# Reading a minibinder's interface with bacterial 6-phosphofructokinase isozyme 2

A phenylalanine projects from the end of a target helix, ringed by hydrophobic binder side chains. The target is bacterial 6-phosphofructokinase isozyme 2, possibly a single domain of it, and its partner is a 93-residue minibinder. Every structure and binding outcome here comes from computational prediction, and none is measured.

Target sequence: MTAIFTLTLAPSLDSATVTAQIYPEGKLRCTSPIFEPGGGGINVARAIVHLGGHATAIFPVGGATGQHLRDLLLEEHVTVDTVEAKDWTRQNLHVHTESTGEQYRFVMPGAALTDDEFLQLEQKALAFIAAIFWRSAVACRRALIPKSFVS

Starting binder: MDEEEEAEEIIDEVEKAAEEDDDDDLFLLAVFKLGDEPDQVIVFVDFDDDDDDAEELAEYFEEVFKEAFEEILKEFKDKGFFFFFESKTRKKR

A model of the two together, with the target as the first chain:
Amino acid sequence: MTAIFTLTLAPSLDSATVTAQIYPEGKLRCTSPIFEPGGGGINVARAIVHLGGHATAIFPVGGATGQHLRDLLLEEHVTVDTVEAKDWTRQNLHVHTESTGEQYRFVMPGAALTDDEFLQLEQKALAFIAAIFWRSAVACRRALIPKSFVS
Amino acid sequence: MDEEEEAEEIIDEVEKAAEEDDDDDLFLLAVFKLGDEPDQVIVFVDFDDDDDDAEELAEYFEEVFKEAFEEILKEFKDKGFFFFFESKTRKKR
């Protein structure tokens, strides 16, 4: 059995929009945004699921943006294992320009994790590894007990 | 289908997906396999590219995962066991 998890320490809720052109010092009219999950590990997990595999995405969520991120992943049938974080999940803005076909990416810094939040994420990652091999370890240690996996 | 060939395709797709869209992110990819058992765990950790400590965090998680796997290996000491891990930096070009 191949088990896959990803851990994203600085996930984001991304907004994608379109404008005619980028220029300084004025209001730029954009289309209504599309919201997308962000974060490298999250997007790896999405790619695996889209290929027909299974992956568990481990990441912190904070505030309304974190809730929205988690909901987007659940809608895509990605298995999530989240840690509640004090600070809101960061947002990124992606703007496509019709005039040039160019994309502008406004990337915000990740939310700071408390030591406790970091440890909870680490513990989830370690528990995932242990659960896969603990099943095998338990079967081996209990080989002398009639109630093995063979029941 | 051959489970080794299928696993290698998954690892390749993980690496490919990791190299898309995120600028200058550091990631850790680790594969933990227990001897000739079919069970394996593929681990992908993504680090914030704005974190000056990203390389130190990658080394930290690499050590944490190695220690965890060594504890697991004690349960299977009579089997030939191995693990494989890899750490990569993903950069915008």

That phenylalanine is target F133. The binder's second strand pairs with the target's N-terminal strand, flanked by the binder's two helices. Residues belong to the binder unless marked as the target's. Each design is made from the incumbent, the best so far, and compared with it.

## The helices and the paired strand

Problem 1. D21Y changes a loop residue without steady contacts, and F76L one touching target A137. In the second helix, Y60F and F61V alter rings lying against target F118 and E122, with F61 also reaching target L7. Does this variant show enhanced predicted affinity over the starting incumbent?

Solution. No, diminished. Y21 gains target N43, A47 and H50, and L76 meets target W134, but F60 loses a hydrogen bond to target E122 and V61 only grazes target F118. Thinner helix packing may outweigh the gains.

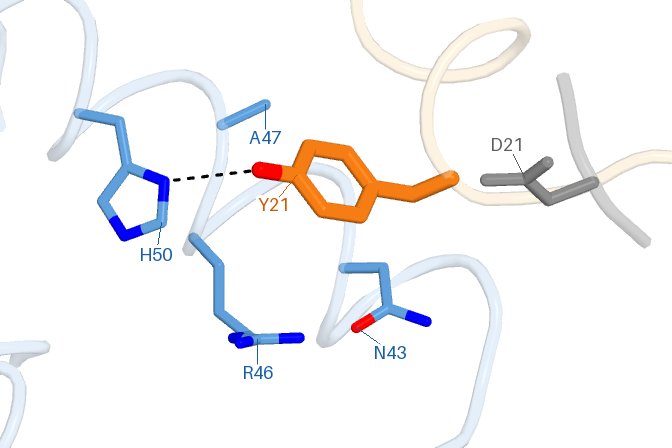
D21Y near target N43, R46, A47 and H50, with the old binder laid onto the new pose (old side chain gray, new orange, target blue). The close-ups each come from a single predicted structure, whose polar contacts are dashed; the text follows the consensus of the predictions, so the two can differ.

Problem 2. L34W changes a first-strand contact with target F133. Q40N, V41F and V43L alter the paired strand, where Q40 bonds to target M1, T2 and A3, V41 nestles among target F5, F128, I132 and F133, and V43 meets target F5 and I129. Any predicted binding penalty?

Solution. Yes, a penalty. W34 shifts to target S136 and C140, N40 loses hydrogen bonds, F41 touches only target A3 and I132, and L43 only target F5. The larger side chains may fit poorly, though no replacement is isolated.

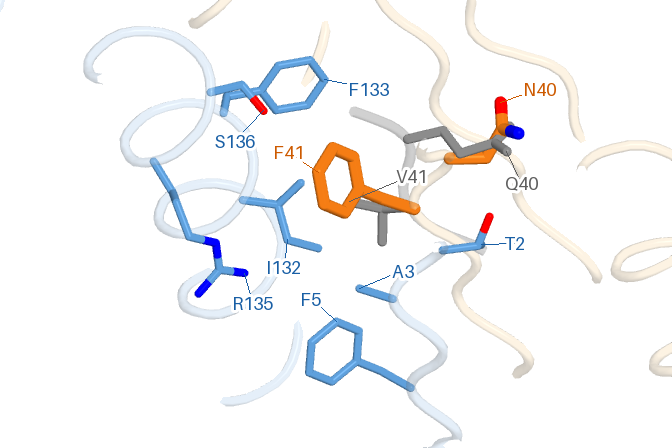
V41F and Q40N near target T2, A3, F5, I132 and F133.

Problem 3. A7I enlarges a first-helix residue that grazes target T2. Should we expect it to leave binding intact, or change it?

Solution. Leave it intact, by prediction. Isoleucine still scarcely reaches target T2, so its bulk probably goes unused. The incumbent stays.

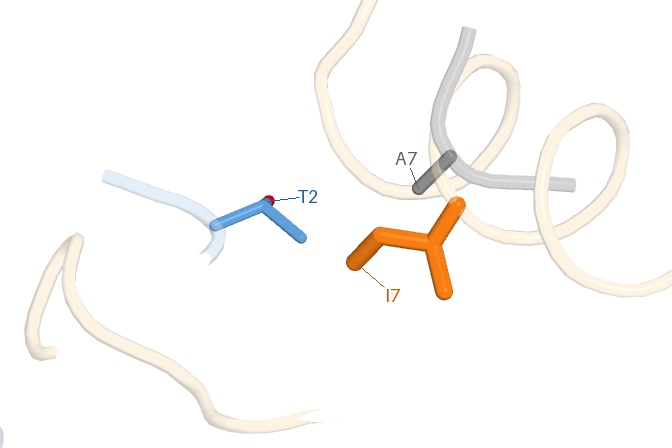
A7I beside target T2.

Problem 4. L57Q puts a polar amide in the second helix, where leucine rests against target F118. Does this variant show enhanced predicted affinity?

Solution. Yes, enhanced, and it becomes the incumbent. Q57 also rests against target F118, so the contacts do not explain the gain.

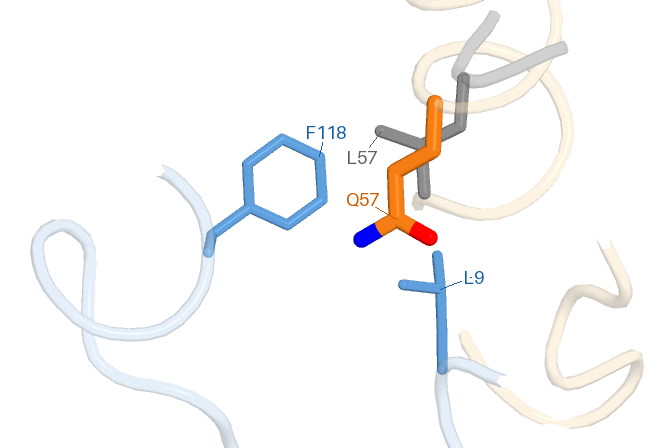
L57Q near target L9 and F118.

Problem 5. E13Q and A17T change first-helix contacts with target L51 and V44. Q40L removes an amide bonded to target T2, and F65M replaces a second-helix ring against target A125 and I129. Any predicted binding penalty?

Solution. Yes, a large one. The binder can no longer be placed reliably, so neither new contacts nor a culprit can be identified.

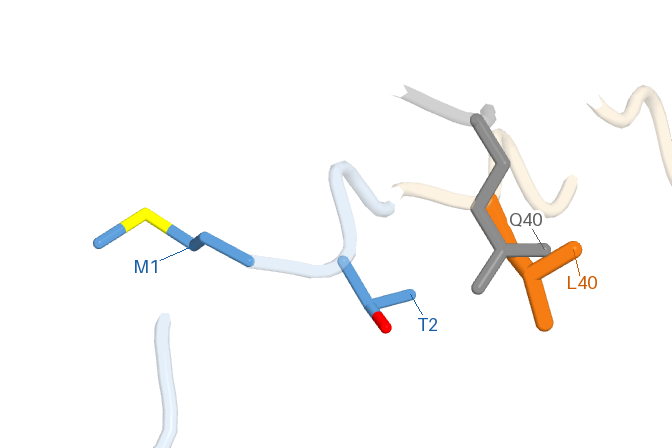
Q40L near target M1 and T2.

## The periphery and the strand's side chains

Problem 6. R90F changes a loop residue near the C-terminus with no lasting target contact. Should we expect binding to stay intact, or change?

Solution. Change, for the worse, in the prediction. F90 finds no partner either. Elsewhere V41 loses target F133, while L34 and F81 gain target S136 and C140, suggesting an indirect effect.

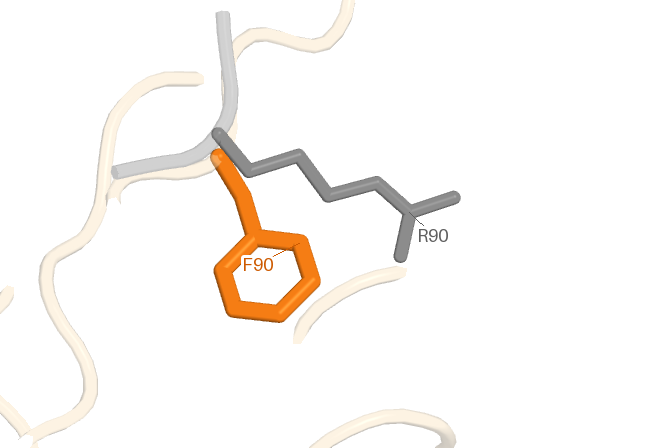
R90F, with no target residue close enough to draw.

Problem 7. V43G removes a paired-strand side chain touching target F5 and I129. F27Y, D53E and F83L change noncontacting positions in the first strand, second helix and third strand. Is predicted affinity enhanced over the incumbent?

Solution. Yes, enhanced, and all four replacements carry forward. G43 only brushes target F5, but F65 now reaches that ring and V41 gains target I129. Removing valine may let its neighbours settle closer, although the credit belongs to the group.

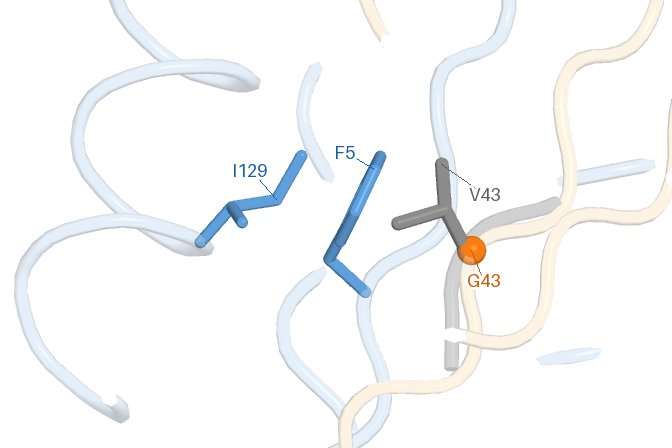
V43G near target F5 and I129.

Problem 8. I42N makes a paired-strand residue polar. Isoleucine leans on target T2 while its backbone bonds to target A3 and F5. Any predicted binding penalty?

Solution. Yes, a penalty. N42 keeps the backbone bonds, but both it and Q40 lose target T2, and D39 loses its salt bridge to target R135. Hydrophobic packing here probably steadies this end of the strand.

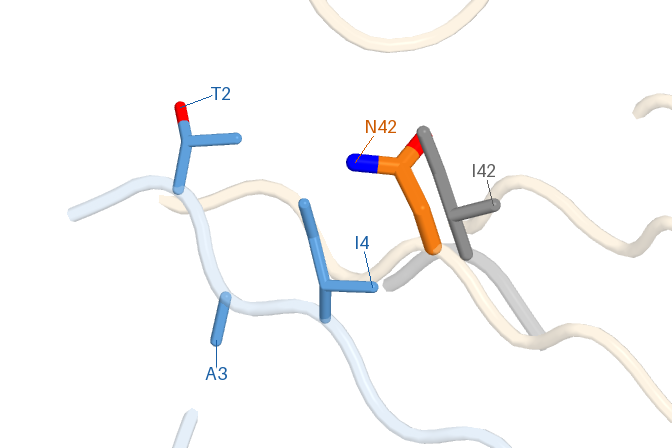
I42N near target T2, A3 and I4.

## The helical faces

Problem 9. I72L reshapes a second-helix side chain against target F133 and W134. Should we expect it to leave binding intact, or change it?

Solution. Predicted binding stays intact, and the incumbent remains. L72 keeps target F133 and trades target W134 for L144, suggesting that either hydrophobic shape serves.

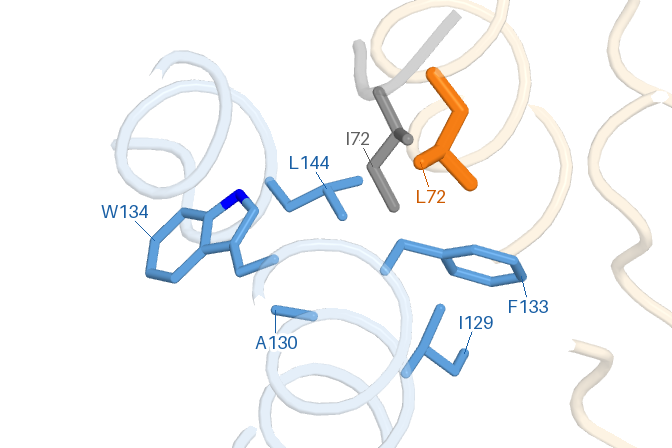
I72L near target F133, W134 and L144.

Problem 10. A68L enlarges a second-helix residue that just reaches target L126. Does this variant show enhanced predicted affinity?

Solution. No, comparable, so it is not kept. L68 lies against target L126 and I129, and further contacts appear elsewhere. Added contact need not bring a net benefit.

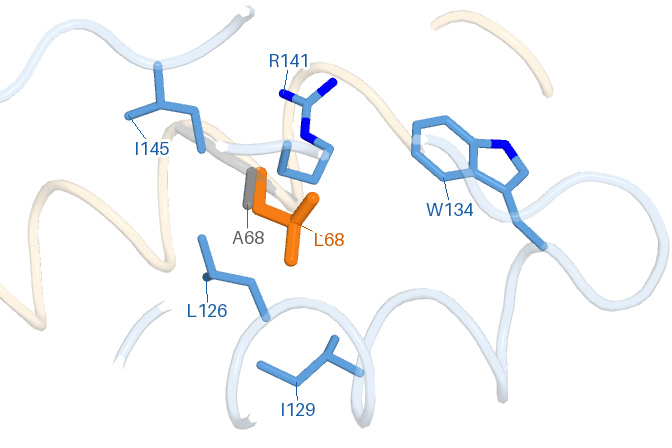
A68L near target L126, I129 and W134.

Problem 11. A7T adds a hydroxyl to a first-helix position now lacking steady target contact. Any predicted binding penalty?

Solution. None, and no bonus either, so alanine stays. T7 also lacks a partner. Together with A7I, this suggests a tolerant edge position.

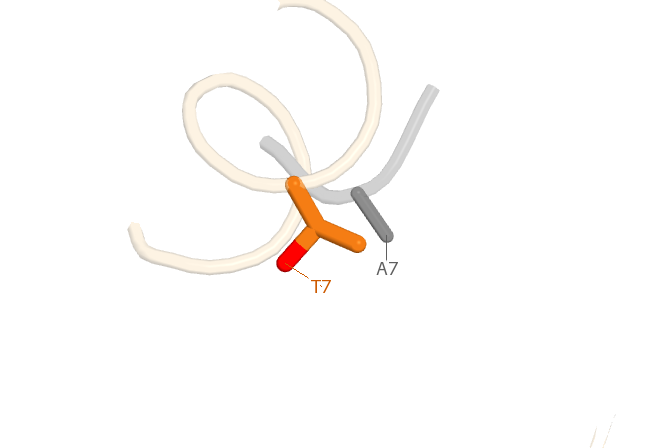
A7T, with no target residue close enough to draw.

Problem 12. A17S and E75H change helix contacts with target V44 and W134, respectively. Y60F removes the hydroxyl bonded to target E122, and F61W enlarges the ring against target L7, F118 and E122. Should we expect binding to hold, or change?

Solution. It is predicted to change for the worse. W61 adds target L9, but F60 loses target E122, S17 makes only glancing contacts and H75 disengages. F65 also loses target A125 and L126. Crowding by tryptophan or the missing hydroxyl could contribute.

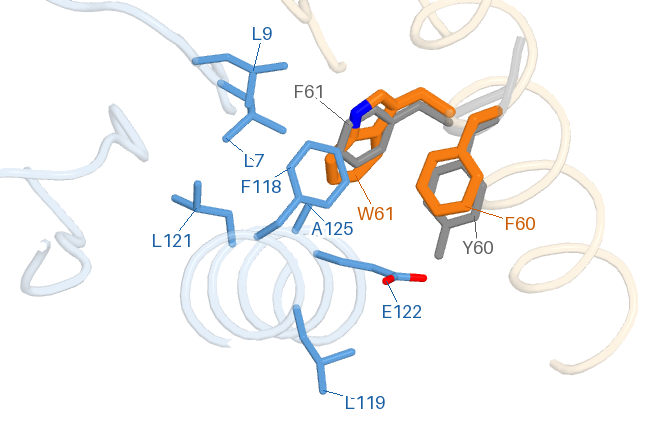
F61W and Y60F near target L7, L9, F118 and E122.

## The strand ends and the acidic loop

Problem 13. E13G removes a helix side chain touching target L51, and K92E changes a noncontacting loop residue. F44Y and D46N alter residues whose backbones pair with the target strand, with F44 also against target G41 and V44, and D46 bonded to target G40. Is predicted affinity enhanced?

Solution. No, comparable, and the incumbent stands. G13 loses its contact, while Y44 and N46 preserve their predecessors'. Similar shapes and unchanged backbone pairing probably explain the tolerance.

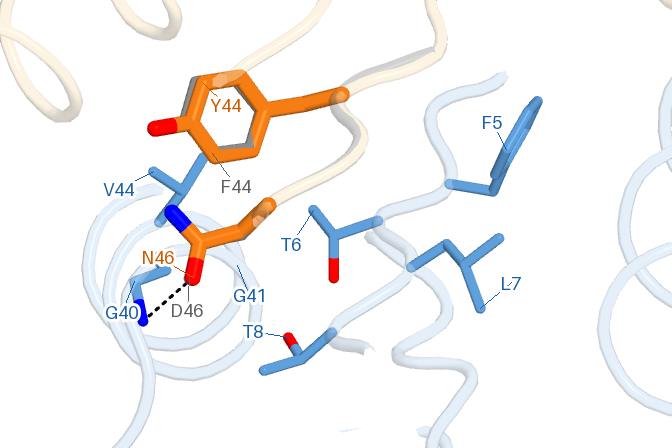
F44Y and D46N near target F5, L7, G40, G41 and V44.

Problem 14. D39I changes the start of the paired strand. Aspartate bonds to the backbone of target M1, touches target I132 and forms a salt bridge with target R135. Any predicted binding penalty?

Solution. Yes, a penalty. I39 holds no steady contact, and I10, F32 and L34 lose packing too. A branched hydrophobic side chain may unsettle this partly polar edge.

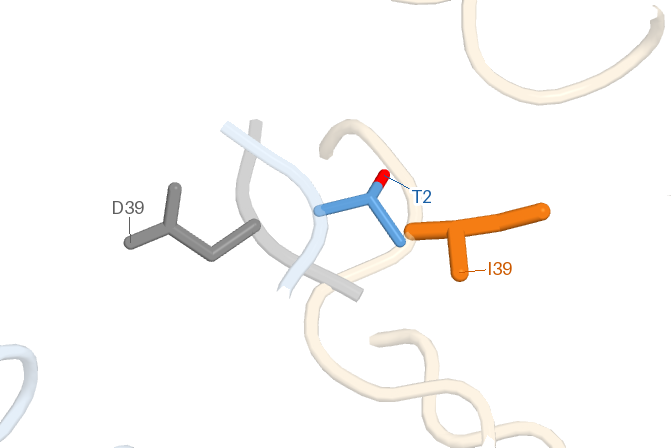
D39I near target T2, with the old binder laid onto the new pose.

Problem 15. D22E lengthens a loop residue that holds target R105 through a salt bridge and a backbone hydrogen bond. Should we expect it to leave binding intact, or change it?

Solution. Leave it intact, as modelled, and aspartate stays. E22 loses the hydrogen bond but retains the salt bridge, so matching charge may suffice.

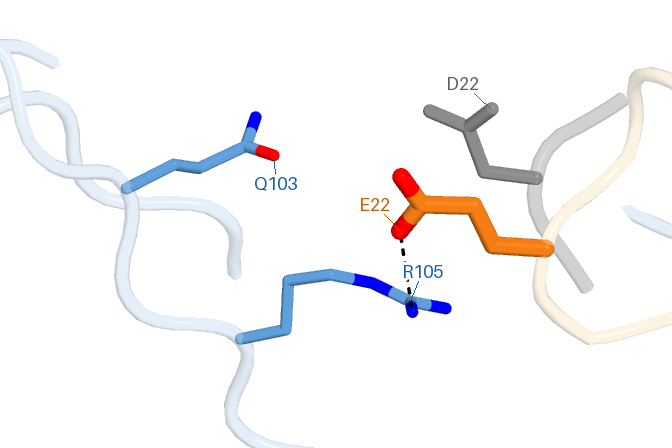
D22E near target Q103 and R105.

Problem 16. D39N neutralizes the strand aspartate contacting target M1, I132 and R135. Does this variant show enhanced predicted affinity?

Solution. No, comparable, and it is not adopted. N39 retains only target I132, so the salt bridge appears dispensable. Shape or polarity more likely explains the D39I penalty.

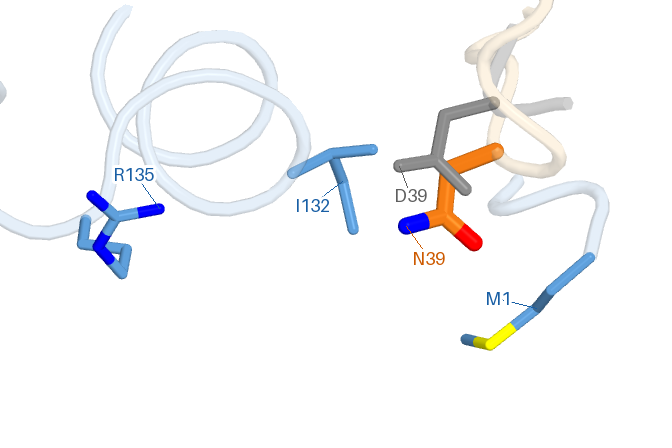
D39N near target M1, I132 and R135.

Problem 17. A17L enlarges a helix contact with target V44, and D21S shortens a loop residue now bonded to target N43. In the second helix, Q57L replaces a glutamine now skimming target L9 and F118, and V64L enlarges a contact with target E122 and L126. Any predicted binding penalty?

Solution. None, and no bonus either, so the incumbent holds. L17 moves to target A47, S21 loses the bond, L57 meets target F118 and L64 keeps its partners. Since L57Q helps alone, the other replacements may offset its reversal.

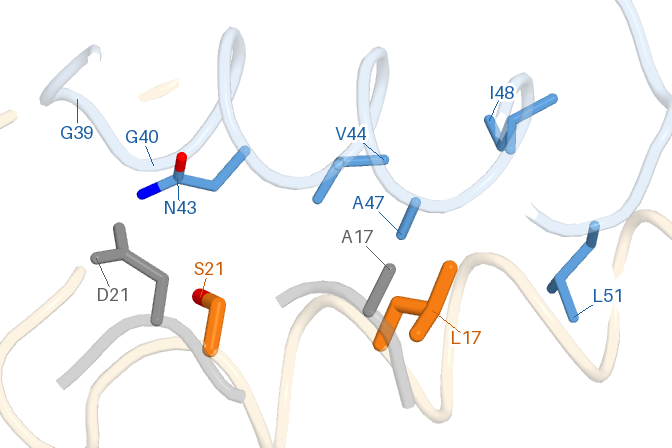
A17L and D21S near target G40, N43, V44 and A47.

Problem 18. D21N removes the charge from the loop residue bonded to target N43. Should we expect binding to stay intact, or change?

Solution. It stays intact in the prediction, and the incumbent remains. N21 touches target N43 without the hydrogen bond, which therefore probably contributes little.

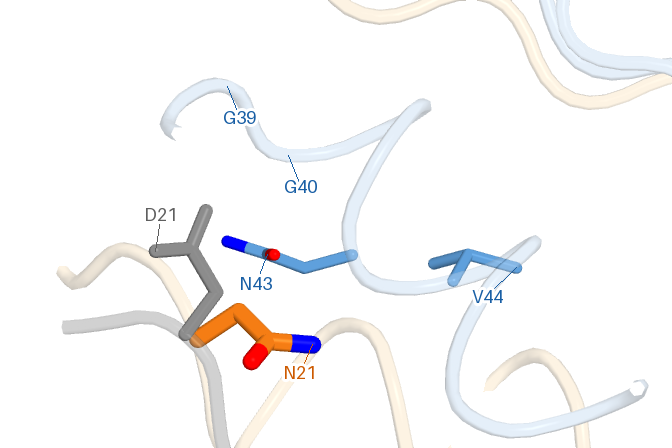
D21N near target G39, G40, N43 and V44.

## The whole interface

The best overall is design 7, carrying L57Q with F27Y, V43G, D53E and F83L. It is predicted to bind far better than the start, with a confidently modelled interface.

Final binder: MDEEEEAEEIIDEVEKAAEEDDDDDLYLLAVFKLGDEPDQVIGFVDFDDDDDEAEEQAEYFEEVFKEAFEEILKEFKDKGFFLFFESKTRKKR

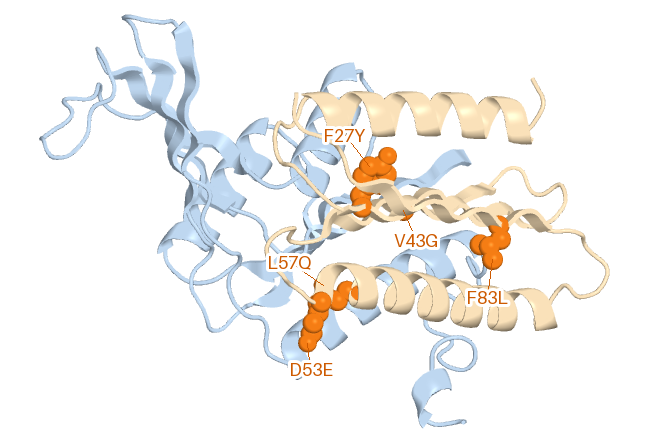
The final complex, with the target pale blue, the binder pale orange and side chains differing from the start as orange spheres.

The predictions favor a strand that pairs with the target's N-terminal strand through the backbones of positions 40, 42, 44 and 46. Position 42 prefers hydrophobic isoleucine to asparagine, and position 39 a small polar residue, charged or neutral, to isoleucine. Compact residues at 41 and 43 appear suitable, though that evidence comes from combined replacements.

Around the strand, the favored model covers target F133 with hydrophobic F32, L34, V41, F69 and I72, and lays aromatic Y60, F61 and F65 along the same target helix. It has glutamine at 57 and an acid at 22 facing target R105. The predictions argue against phenylalanine at 90 and, less conclusively, against adding bulk at 41 and 43 or resizing F61 while removing Y60's hydroxyl.